Client: The target is a glycosyl hydrolase family 18 protein from Bacillus haynesii.

Target sequence: MNWIKSSLAYAVKTIKADKVIMGVPSYGNDWDLTSRKNSKLRQWNDIQALKKKVKAKPVYDKRSGSMRFSYTDQHQHRHVVWYEDEKTIAAKSRLAMRYKIAGVSVYSMGHESAAFWQAVRKGIK

Starting minibinder: DLLAAIRRVLAENGADEAKVVIDTSRRSPEAPFHVFLDRDGRVRGIVPSSARRFELRTRDGERFIVN

Computed backbone of the complex, before any changes:
Amino acid sequence: MNWIKSSLAYAVKTIKADKVIMGVPSYGNDWDLTSRKNSKLRQWNDIQALKKKVKAKPVYDKRSGSMRFSYTDQHQHRHVVWYEDEKTIAAKSRLAMRYKIAGVSVYSMGHESAAFWQAVRKGIK
Amino acid sequence: DLLAAIRRVLAENGADEAKVVIDTSRRSPEAPFHVFLDRDGRVRGIVPSSARRFELRTRDGERFIVN
Repeated sequence: MNWIKSSLAYAVKTIKADKVIMGVPSYGNDWDLTSRKNSKLRQWNDIQALKKKVKAKPVYDKRSGSMRFSYTDQHQHRHVVWYEDEKTIAAKSRLAMRYKIAGVSVYSMGHESAAFWQAVRKGIK
Repeated sequence: DLLAAIRRVLAENGADEAKVVIDTSRRSPEAPFHVFLDRDGRVRGIVPSSARRFELRTRDGERFIVN
């Protein structure tokens, strides 16, 4: 959360707050720690399915304000997935609104649930 | 398909496509796109993803800085 706050504070110092929009991702990043290749983007619905498939034990990370979990794939590669859930999305949207900006921009991949969009709006209010 | 993804987002948000600025120049359905929701929770624009700060213009001519 800290660097989101720093980005917002800088933006509203240099741009009129009612002209600022802050980005919030709906997608997650799946890092293959074994191969160390670039992350794979996973859209909202993919993350829900993956969590169930690997019986994930998600952890909240206070520094980022985001969720993560780990798993081992069928090739014995270790992965970490960084993502947002309904609570973290709402918290980020709410944080953005506390800076009295014009709105939020969701980084969408098109397969977000109704619950995701409701969480965004809950934070905006 | 990018258009299909955009229409799904519009449907999930009850957005009137005629009132939304839609930019499909990106053409990659696998890359994120921006969905701008204003303070009232209304979808105002769907535009290409950018890692950089950029200017968004709404259909009514207002300008915003996406950060």

Consultant: All structures and binding effects here are computed predictions, not measurements.

Client: Binder Arg63 only grazes target Lys19. Is binding diminished in the R63Y variant?

Consultant: No, predicted binding is about level, and the parent sequence stays. Tyr63 hydrogen-bonds to the target's Ser7 backbone and the pose shifts. New packing on target Tyr10 and Thr14 may offset contacts lost at Trp117.

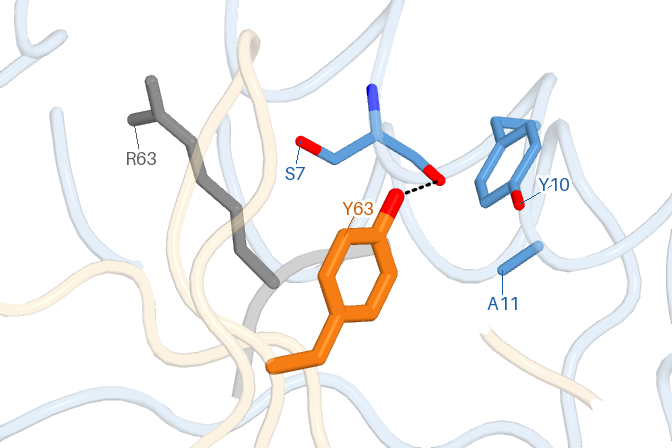
R63Y near target Ser7, Tyr10 and Ala11, with the old binder overlaid on the new pose (old side chain gray, new orange, target blue). Dashes in these pictures mark polar contacts in a single prediction; the description keeps to bonds found in a majority of the models.

Client: Binder Arg39, in a loop, hydrogen-bonds to the target backbone at Lys100, Ile101 and Ala102. Should R39Q be avoided?

Consultant: Yes, predicted binding drops sharply, with no reliable pose. Shorter, uncharged glutamine probably cannot replace arginine's hydrogen bonds.

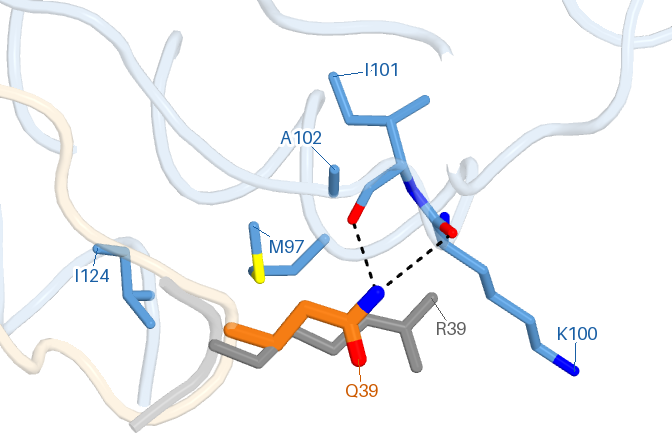
R39Q beside target Lys100, Ile101 and Ala102.

Client: Arg8, on the binder's first helix, hydrogen-bonds to target His111 and the Gly110 backbone. Is R8N bad news?

Consultant: Yes, modelled binding suffers badly. The binder's placement becomes uncertain, perhaps because asparagine cannot reach those partners.

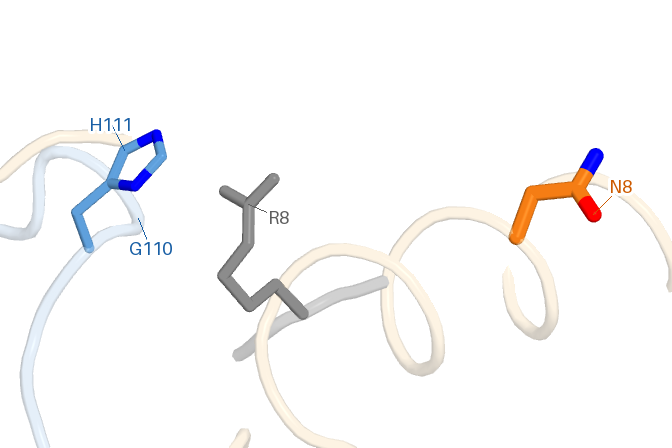
R8N overlaid on the earlier pose, near target Gly110 and His111.

Client: Is R39F neutral, at the binder arginine that meets target Lys100 through Ala102?

Consultant: No, it's predicted to be very detrimental, leaving no dependable pose. Phenylalanine offers bulk without hydrogen-bond donors, so this site seems to need both reach and polarity.

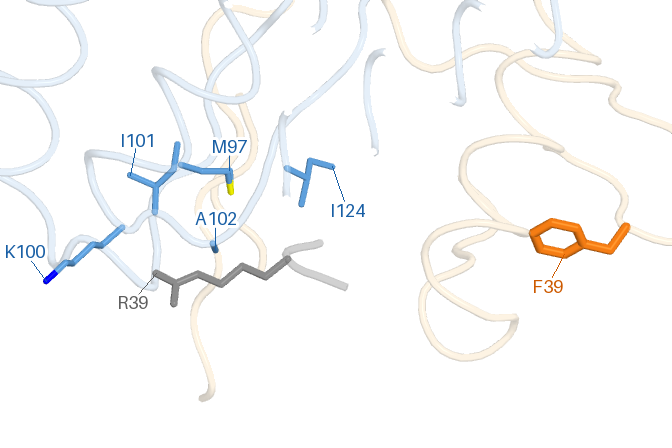
R39F overlaid on the earlier pose, near target Lys100, Ile101 and Ala102.

Client: Phe64, on the binder's fourth strand, rests against target Lys19, Ile21 and Ala102. Is F64Y a help, a hindrance or neither?

Consultant: A major hindrance in the predictions, with no clear docking. The added hydroxyl may be costly to bury against largely nonpolar surface.

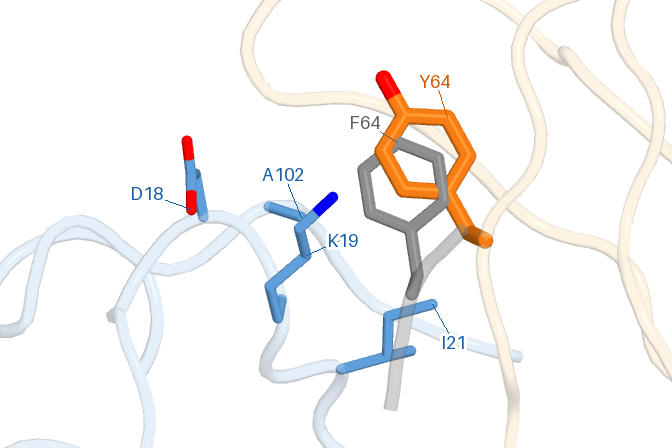
F64Y with target Lys19, Ile21 and Ala102.

Client: His34, on the binder's first strand, hydrogen-bonds to target Ser105 and leans on Tyr107. Would H34R make the complex more or less stable?

Consultant: Much less stable, as modelled, and no convincing arrangement emerges. Long, flexible arginine may fit poorly where a compact ring serves both partners.

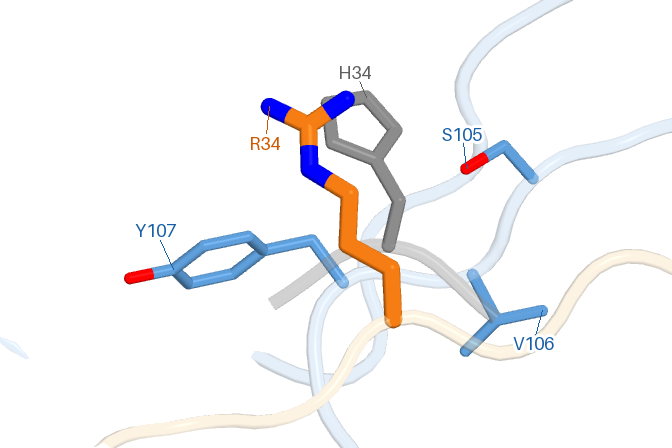
H34R beside target Ser105, Val106 and Tyr107.

Client: Binder Val9 sits against target Trp117 from the first helix. Does V9T diminish binding?

Consultant: Yes, greatly, in the prediction, and the pose is unresolved. Threonine is similar in size, so its polarity or weaker helix preference may be responsible.

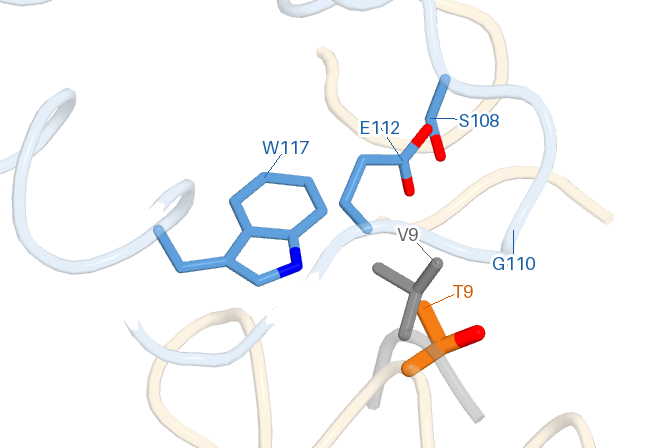
V9T overlaid on the earlier pose, near target Ser108 and Trp117.

Client: On that helix, Asn13 touches target Trp117 and hydrogen-bonds to Arg121. Should I avoid N13E?

Consultant: Yes, computed binding falls steeply. A salt bridge with Arg121 sounds plausible, but no trustworthy pose appears. Glutamate may be too long.

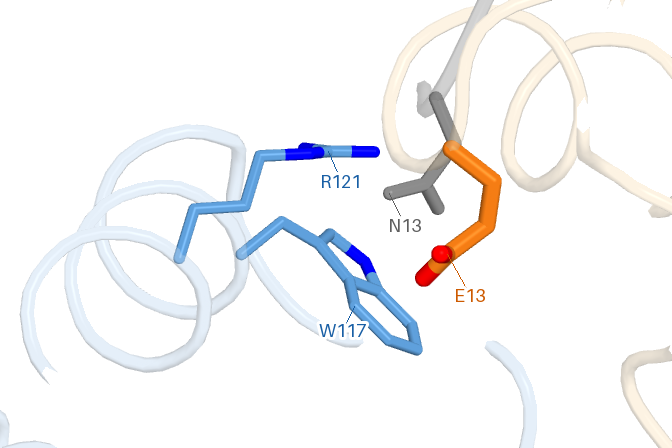
N13E overlaid on the earlier pose, near target Trp117 and Arg121.

Client: Is N13Q bad news for that same contact with target Trp117 and Arg121?

Consultant: Yes, predicted binding suffers heavily, again without a settled pose. Glutamine keeps the amide but shares glutamate's extra carbon, suggesting that length matters more than charge.

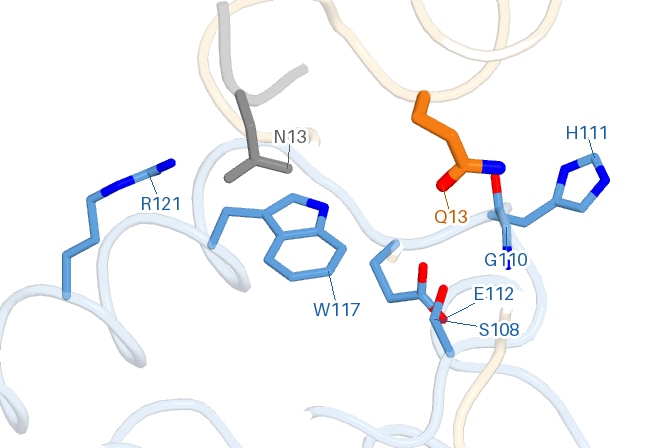
N13Q overlaid on the earlier pose, with target residues including Trp117 and Arg121.

Client: Binder Phe33, on the first strand, pairs backbones with target Ser108 and contacts Met109. Is F33V neutral?

Consultant: No, it's computed to be highly detrimental, and the docking is uncertain. Valine suits strands but probably cannot replace the ring's packing.

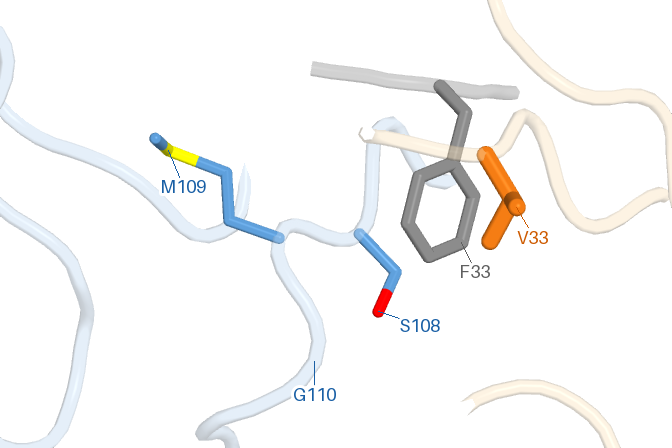
F33V beside target Ser108, Met109 and Gly110.

Client: Binder Val21 lies in a loop with no lasting target contact. What's your verdict on V21D?

Consultant: A large help to predicted binding, so this variant becomes the parent sequence. Asp21 makes no lasting contact either, but binder Leu37 gains packing on target Val104, and binder Arg39 on target Met97. The effect looks indirect, perhaps through the loop's shape or solvation; the contacts don't establish why.

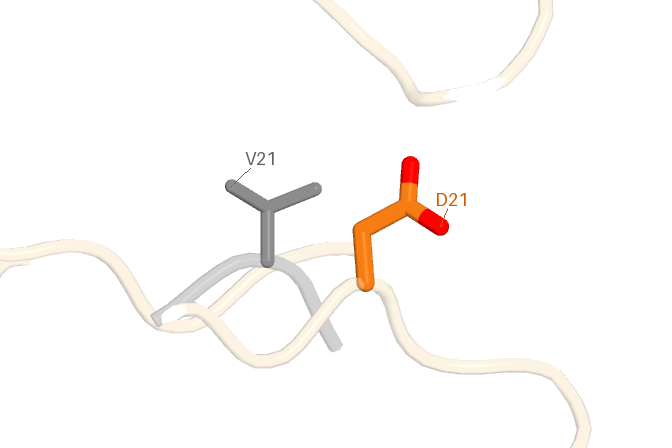
V21D, with no target residue near enough to draw.

Client: Binder Pro32, in a loop, lies against target Tyr107. Would the complex be more or less stable with P32Q?

Consultant: Less stable, by prediction. Gln32 keeps that packing and adds a hydrogen bond to Tyr107. Despite other gains, binder Ile6 and Val9 lose target Met109, and binder Glu12 loses its salt bridge to target Arg121. Those losses probably dominate.

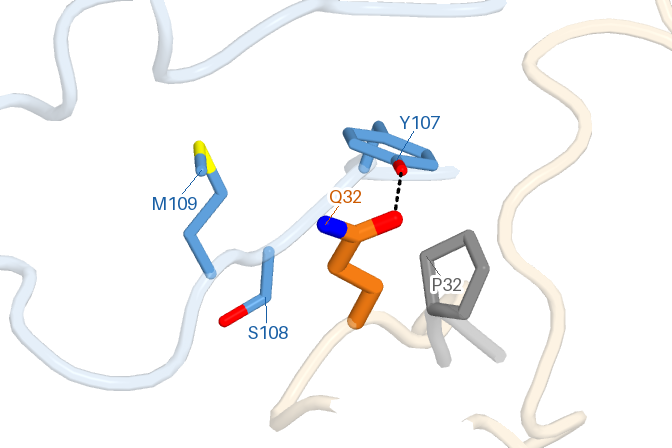
P32Q with target Tyr107, Ser108 and Met109.

Client: Binder Asp38, on the first strand, only brushes target Ala102, Gly103 and Ile124. Is binding diminished with D38V?

Consultant: Yes, modelled binding is severely diminished, with no credible pose. Such faint contacts don't explain it, though aspartate may support the adjoining loop.

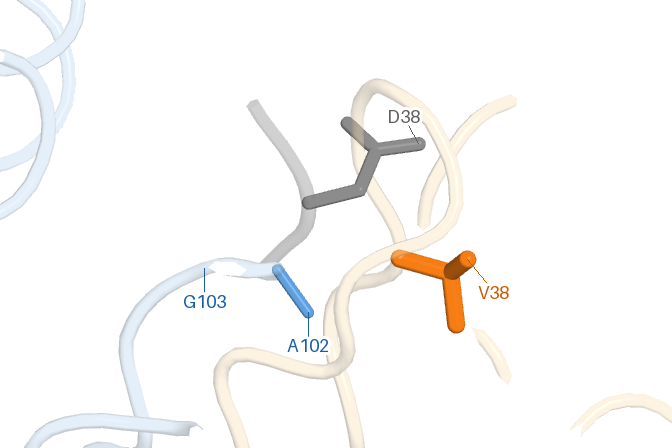
D38V overlaid on the earlier pose, near target Ala102 and Gly103.

Client: Binder Arg63 hardly meets target Lys19. Should R63K be avoided?

Consultant: Not necessarily; it's predicted to be neutral, and isn't carried forward. Lysine keeps the charge and the marginal contact, which probably explains the similarity.

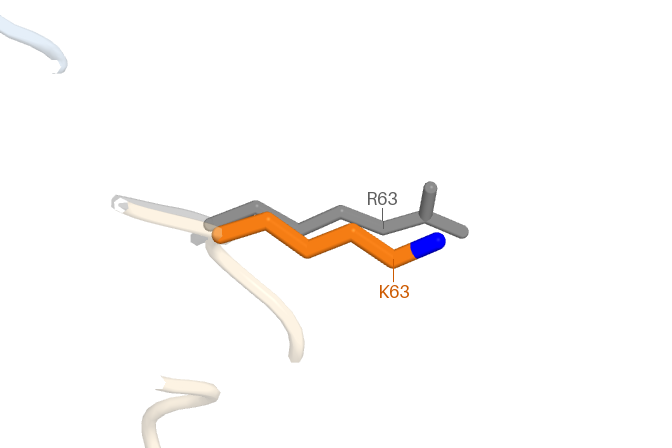
R63K, with no target residue close enough to show.

Client: Binder Asp40, in a loop, skims target Ile124. Is D40R bad news?

Consultant: No, the prediction is neutral, and the parent sequence stands. Arg40 also just skims Ile124, although binder Leu37 loses contact with target Val120. Charge seems unimportant here.

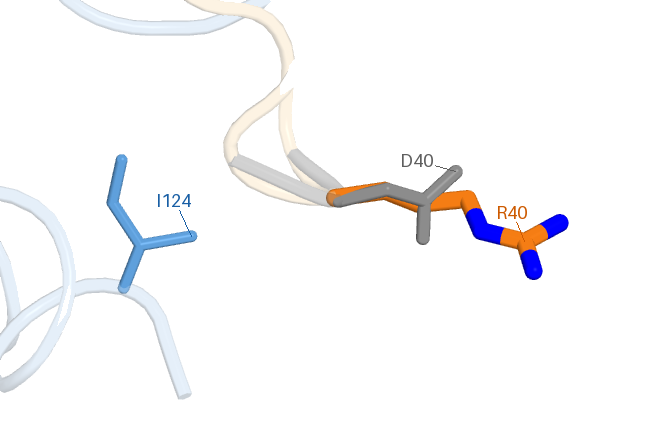
D40R near target Ile124.

Client: With V21D present, binder Arg63 still scarcely reaches target Lys19. Is R63Y a neutral mutation here?

Consultant: No, it's predicted to be beneficial, and joins the parent sequence. Tyr63 packs against target Lys19, Ile21 and Ala102, while binder Val66 gains target Ser7 and Leu8, and binder Leu37 loses target Val120. The ring occupies the patch binder Phe64 held at the start, suggesting the strand slides by one residue. That different placement may be why this mutation helps only in the V21D background.

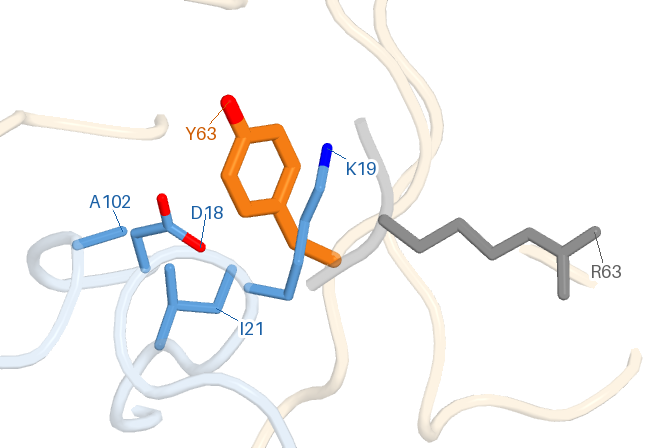
R63Y near target Lys19, Ile21 and Ala102, with the old binder overlaid on the new pose.

Client: Binder Phe64 now touches target Ile15 and pairs backbones with Lys19 and Ile21. Is F64Y a help, a hindrance or neither?

Consultant: A large predicted hindrance. Tyr64 keeps those contacts, while others rearrange: binder Phe54 replaces Leu56 against target Ile21, for example. The contacts offer no clear explanation, but the hydroxyl seems unwelcome in both backgrounds.

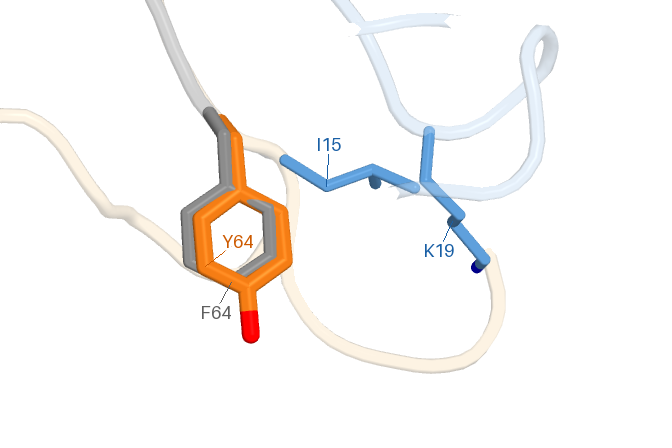
F64Y beside target Ile15 and Lys19.

Client: Which design is best overall?

Consultant: V21D+R63Y, which is predicted to bind far better than the start.

Final sequence: DLLAAIRRVLAENGADEAKVDIDTSRRSPEAPFHVFLDRDGRVRGIVPSSARRFELRTRDGEYFIVN

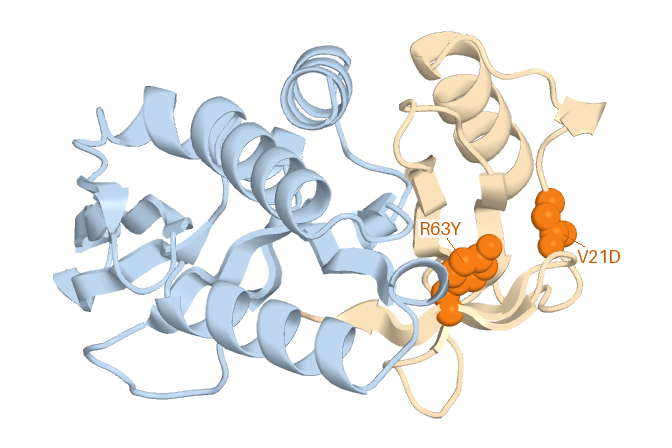
The final complex, with the target pale blue, the binder pale orange and the V21D+R63Y side chains as orange spheres.

Client: What does this target want from a binder?

Consultant: The predictions favor two binder strands pairing with the target's backbone. Phe33, Val35 and Leu37 run along target Met109, Val106 and Val104, while Phe64 and Val66 pair with target Lys19, Ile21 and Gly23. Target Ile21 is covered by aromatic and aliphatic binder side chains: Phe36, Leu56, Tyr63 and Ile65.

On the binder's helix, they favor nonpolar Val9 against target Met109 and Trp117, with acidic Glu12 and short, polar Asn13 engaging target Arg121. Elsewhere in the binder, they favor proline at 32, phenylalanine at 33 and 64, histidine at 34, and aspartate at 21 and 38 despite little direct contact. Arginine is preferred at 8 and 39, though that evidence comes from the starting design, and Arg8 is not among the final contacts.

Binder position 40 tolerates a charge reversal. The predictions argue against adding hydroxyls at 9 or 64, lengthening 13, shrinking 33, or assuming that a residue with few target contacts is free to change.